The binder covers a largely nonpolar patch on a peptidoglycan binding-like domain-containing protein from Eubacteriales, formed by helical surfaces and an adjoining loop of one phenylalanine and two prolines.

Target sequence: MIRSQLHLIGQPVRSLQTMLRTISFAYPFLPRLTPDGIFGERTLEAVMLFQREFFPPVTGQVNQATWDAIVSLYHQVVSRLTPLPTRSFPSPEFSVAPGEASVHLNLVQSMFCGLSRVLNGVETCDVSGVNNAATEHNIKWIQHLNHRPETGTLDQESWNTLSRLYTMFVTSAQSPWTTRPELFMP

The binder is a nanobody, numbered sequentially along its chain, and starts as: QVQLVESGGGLVQAGDSLRLSCAASGRTFSNFAAAWFRQAPGKEREFVAAILFIINYAYYADSVRGRFTISKDNAKNTVNLRMNSLKSEDTAIYYCAAAVRNNGYSPDSEEAYSYWGQGTQVTVSS

Binder L52, I54, I55, Y57 and Y59, all in CDR2, lie over target F54, F55 and the helix running from D68 to Q76. Binder F32 in CDR1, with N102 and S106 in CDR3, meets the target around R52, E53, P56 and P57. All structures and binding outcomes here are computational estimates, and none has been measured. Each step makes substitutions in the reference, the best design so far, and is compared with it.

The first step is N102H, in CDR3, where the asparagine hydrogen-bonds to the backbone of target R52 and E53 and rests against target P56. N102H is a large predicted loss for binding. The variant cannot be placed reliably on the target. The bulkier ring probably fails to reproduce the amide's hydrogen-bond geometry.

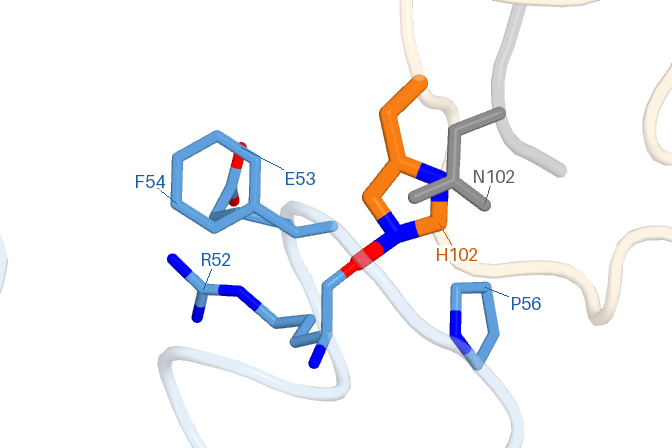
N102H beside target R52, E53 and P56, with the old side chain gray, the new one orange and the target blue. Only one of the repeated predictions is pictured each time, with dashes for its possible hydrogen bonds; the description keeps to bonds found in a majority of the models.

Next comes I54P+N56D, in CDR2. Binder I54 leans on target F54 and makes a backbone hydrogen bond to target Q76, while binder N56 only grazes target S72 and Q76. There is reason to expect that the pair makes binding stronger, and it becomes the reference. The proline stays against target F54, and the aspartate gains a backbone hydrogen bond with target S72. Binder Y57, Y59 and P107 now reach target S72, A65 and F55 respectively, although binder positions 54 and 55 lose their bonds to Q76. The loop seems to settle more closely, but neither substitution can be credited alone.

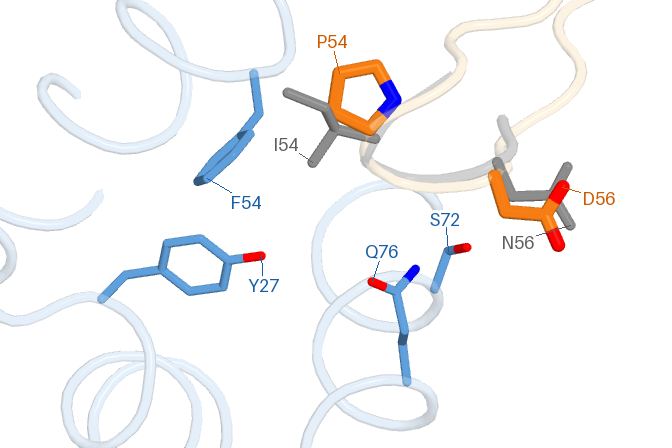
I54P+N56D with target F54, S72 and Q76.

G104E adds an acidic side chain to CDR3, at a glycine that just brushes target P56 and P57. Predicted affinity is sharply down, and no dependable pose emerges. The loop may need glycine's small size or backbone freedom here.

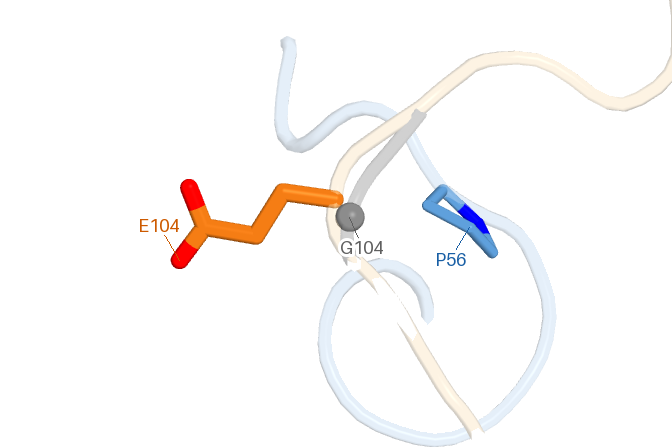
G104E laid onto the reference pose, near target P56.

Y57F removes the hydroxyl from a CDR2 ring lying against target F55, D68, A69 and S72. Upon Y57F, the complex is predicted to form more readily, and the substitution is carried forward. The phenylalanine touches the same residues, so the contacts do not explain the gain. Possibly the hydroxyl gives up water at the interface without finding a good partner.

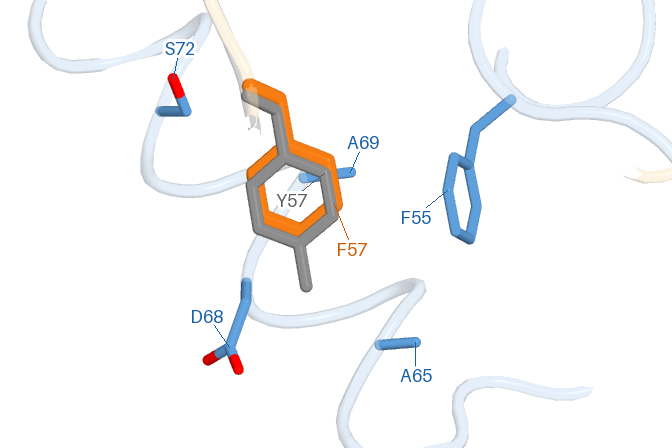
Y57F among target F55, D68, A69 and S72.

F57K puts a flexible, positive side chain in place of that ring, against target F55, D68, A69 and S72. The modelled consequence is greatly weakened binding, with no credible docked arrangement. Lysine could in principle pair with target D68, but the site appears to need a broad nonpolar face, which both tyrosine and phenylalanine supply.

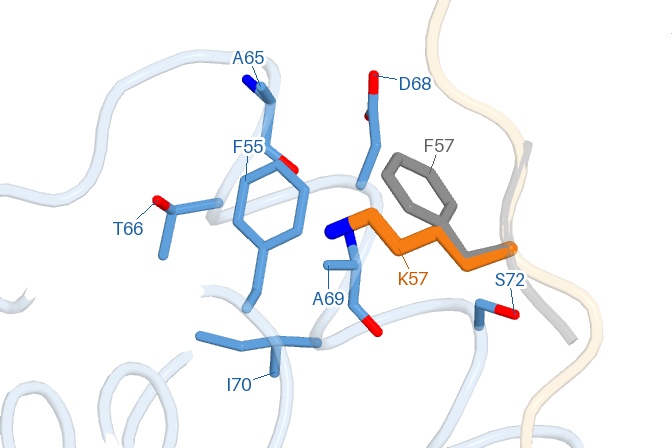
F57K laid onto the reference pose, with target F55, D68, A69 and S72.

G104M returns to the CDR3 glycine at the edge of target P56 and P57, with a nonpolar side chain. It is a large loss for predicted binding. The methionine reaches target R52, but the pose shifts: binder I55 leaves target A69, and the hydrogen bonds from binder D56 to target S72 and from binder N102 to target E53 disappear. Since glutamate also fares badly, bulk or lost flexibility is a likelier cause than charge.

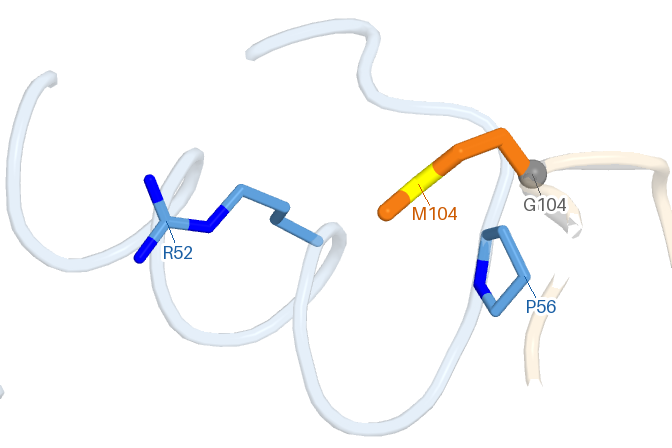
G104M near target R52 and P56, with the old binder laid onto the new pose.

Y59M replaces a CDR2 tyrosine that touches target F55 and A65. There is reason to expect binding that is neither stronger nor weaker, so the reference keeps its tyrosine. Methionine holds on to target F55 but not A65, and binder P107 also loses touch with F55. A flexible nonpolar chain seems an adequate stand-in for this ring.

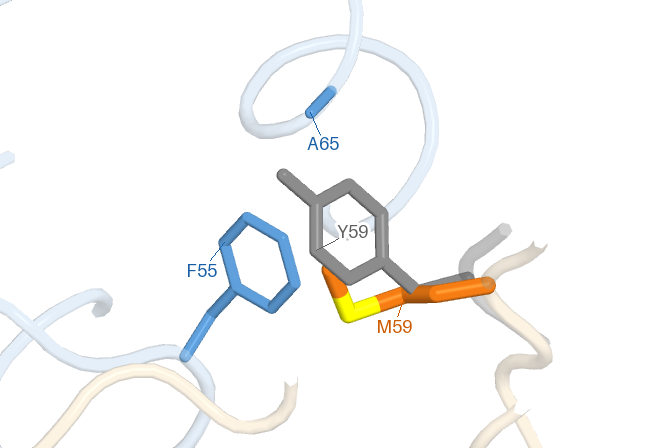
Y59M with target F55 and A65.

P54Y exchanges the CDR2 proline resting on target F54 for an aromatic residue. Computed affinity is down. The tyrosine still meets target F54, but binder I55 comes away from target A69, and the hydrogen bonds of binder D56 to target S72 and binder N102 to target E53 are lost. A larger residue with a freer backbone may unseat its neighbours.

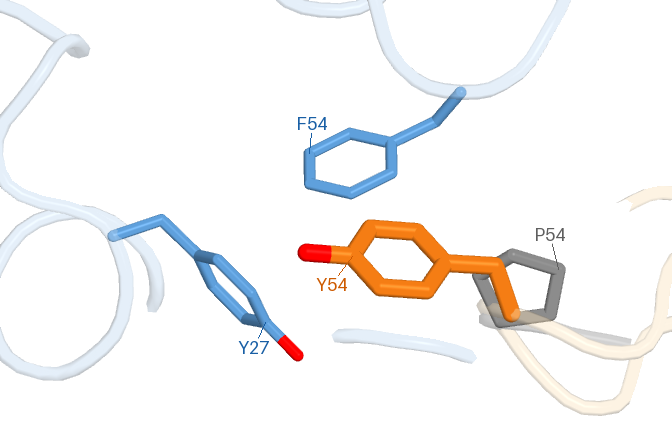
P54Y with target Y27 and F54.

I55L moves the branch point of a CDR2 side chain that nestles against target F54, A69 and L73, at a position with a backbone hydrogen bond to target S72. Upon I55L, the modelled complex forms far less readily, and the binder finds no well-defined position. Because the two isomers are similarly hydrophobic, the site probably selects for isoleucine's shape.

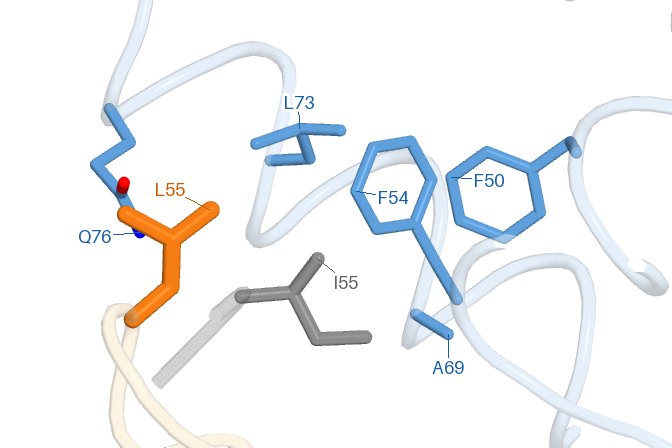
I55L laid onto the reference pose, with target F50, F54, A69 and L73.

S106L enlarges a CDR3 serine that, in the reference, only skims target P56 and P57. The predicted consequence is much weaker binding, and the pose is left uncertain. Although prolines offer a nonpolar surface, there may be too little room beside them for leucine.

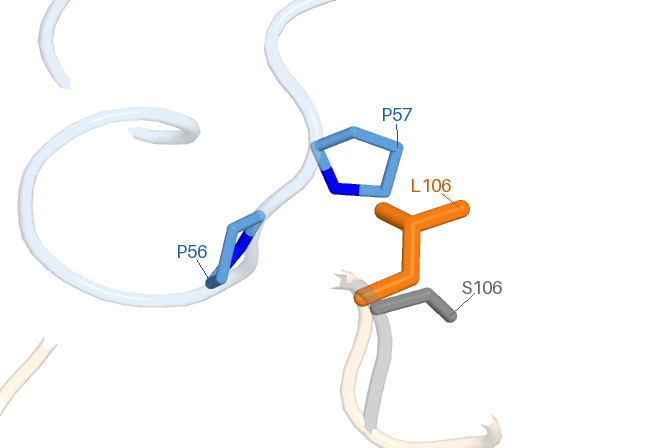
S106L laid onto the reference pose, beside target P56 and P57.

L52I+N102R alters both CDR2 and CDR3. Binder L52 sits against target F55, and binder N102 bonds to the backbone of target R52 and E53 while touching target P56. The pair is a predicted loss for binding. Isoleucine keeps the F55 contact. Arginine keeps the bond to the R52 backbone and forms a salt bridge with E53, but gives up the E53 backbone bond and brings its charge close to that of target R52. Binder F32 also leaves target P56, and binder D56 loses its bond to target S72. Repulsion and displacement may outweigh the salt bridge, though the effects of the two substitutions cannot be separated.

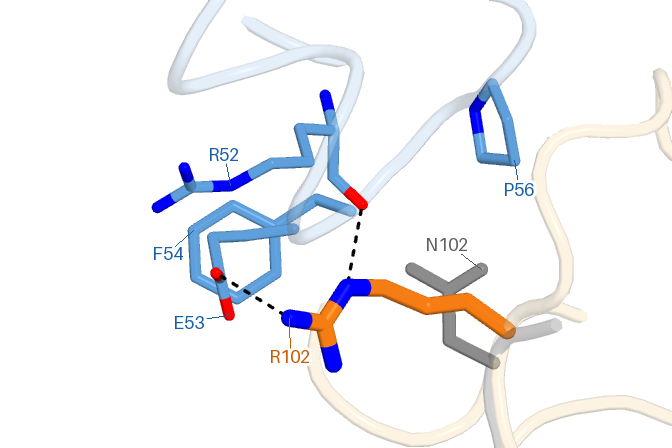
N102R with target R52, E53, F54 and P56.

S106G removes the serine side chain at the margin of target P56 and P57. There is reason to expect that it makes binding stronger, and it joins the reference. Glycine touches the prolines just as lightly, so no new contact accounts for the gain. Together with the leucine result, this suggests that CDR3 benefits from less bulk or more backbone freedom here.

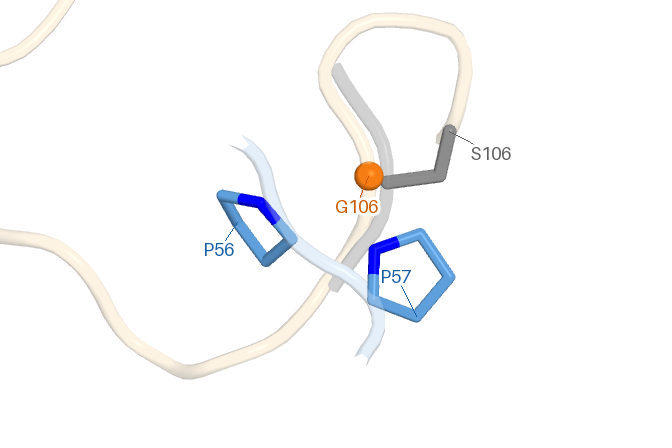
S106G beside target P56 and P57.

P107R replaces the CDR3 proline that lies against target F55. Predicted affinity falls steeply. The arginine abandons F55 and makes only glancing contact with target P56. A long, charged chain is probably a poor substitute for a compact ring that also constrains the loop.

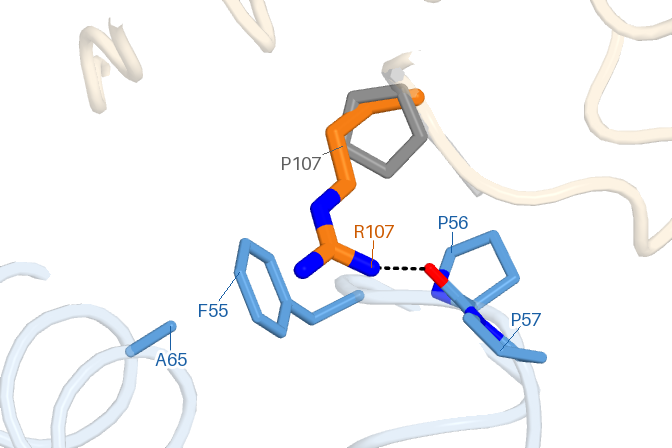
P107R with target F55, P56 and P57.

P107L offers target F55 a nonpolar side chain in place of the same proline. Upon P107L, the complex is expected to form far less readily. Leucine does contact F55, yet binder I55 loses target A69 and binder D56 loses its bond to target S72. Taken with the arginine result, this points to proline's shape or rigidity, beyond simple hydrophobicity.

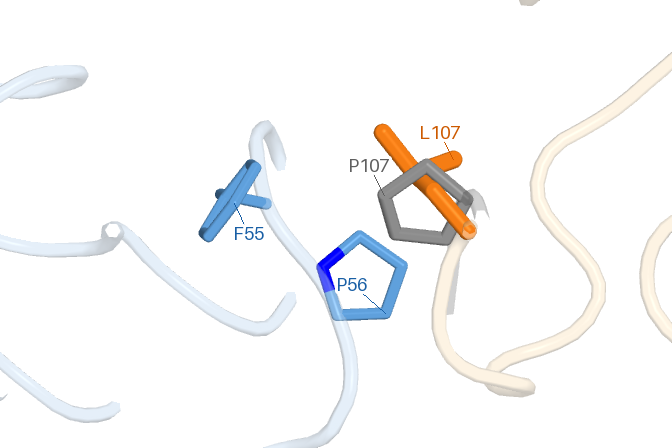
P107L with target F55 and P56.

I55R introduces a charge at the CDR2 isoleucine that contacts target F54, A69 and L73 and bonds through the backbone to target S72. The computed consequence is severely weakened binding, with no trustworthy pose. A nonpolar site that appears to reject even leucine is unlikely to accommodate a long, charged side chain.

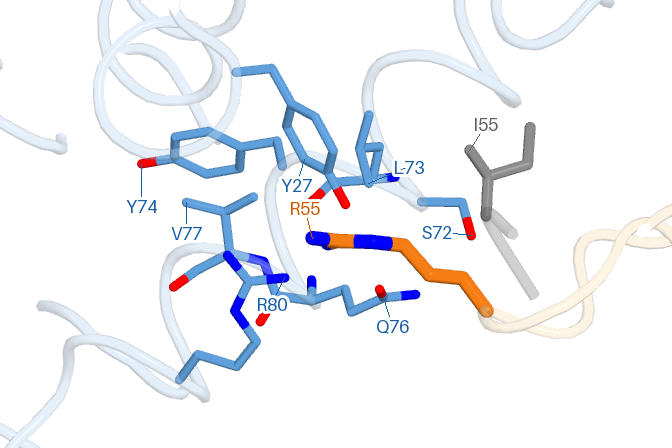
I55R laid onto the reference pose, with target S72, L73, Q76 and R80.

The best design overall carries I54P+N56D+Y57F+S106G. It is predicted to bind far better than the starting nanobody, with moderate confidence in the modelled interface.

Final sequence: QVQLVESGGGLVQAGDSLRLSCAASGRTFSNFAAAWFRQAPGKEREFVAAILFPIDFAYYADSVRGRFTISKDNAKNTVNLRMNSLKSEDTAIYYCAAAVRNNGYGPDSEEAYSYWGQGTQVTVSS

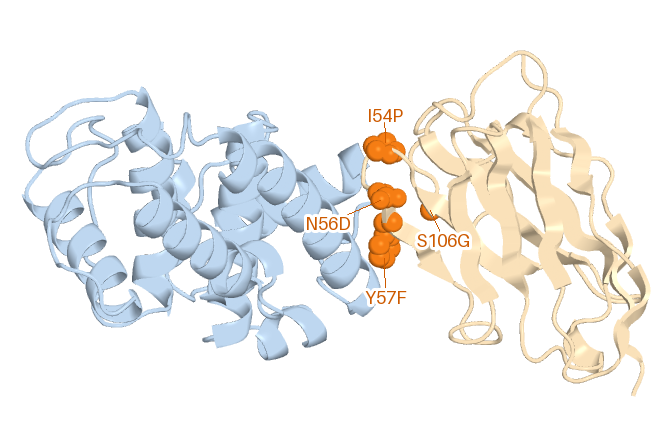
The final complex, with the target pale blue, the binder pale orange and the side chains that differ from the start as orange spheres.

The predictions favor a close nonpolar fit around target F55 and the neighbouring helix. Binder L52, F57, Y59 and P107 surround target F55, while binder I55 meets target F54, A69 and L73. The preferred residues are isoleucine at binder position 55, an aromatic ring at 57, with phenylalanine ahead of tyrosine, and proline at 107. Position 59 is more forgiving, accepting methionine as well as tyrosine. Binder P54 and D56 are favored as a pair, with the proline against target F54 and the aspartate position bonded to target S72.

Around target P56 and P57, where binder F32 also rests, the predictions favor small CDR3 residues: asparagine at 102 to bond with the backbone of target R52 and E53, and glycine at 104 and 106. They argue against added bulk at those positions or at 54, and against positive charge at 55, 57 or 107. They also argue against gaining a local contact at the expense of those between binder I55 and target A69 or binder D56 and target S72, whose loss repeatedly accompanies weaker predicted binding.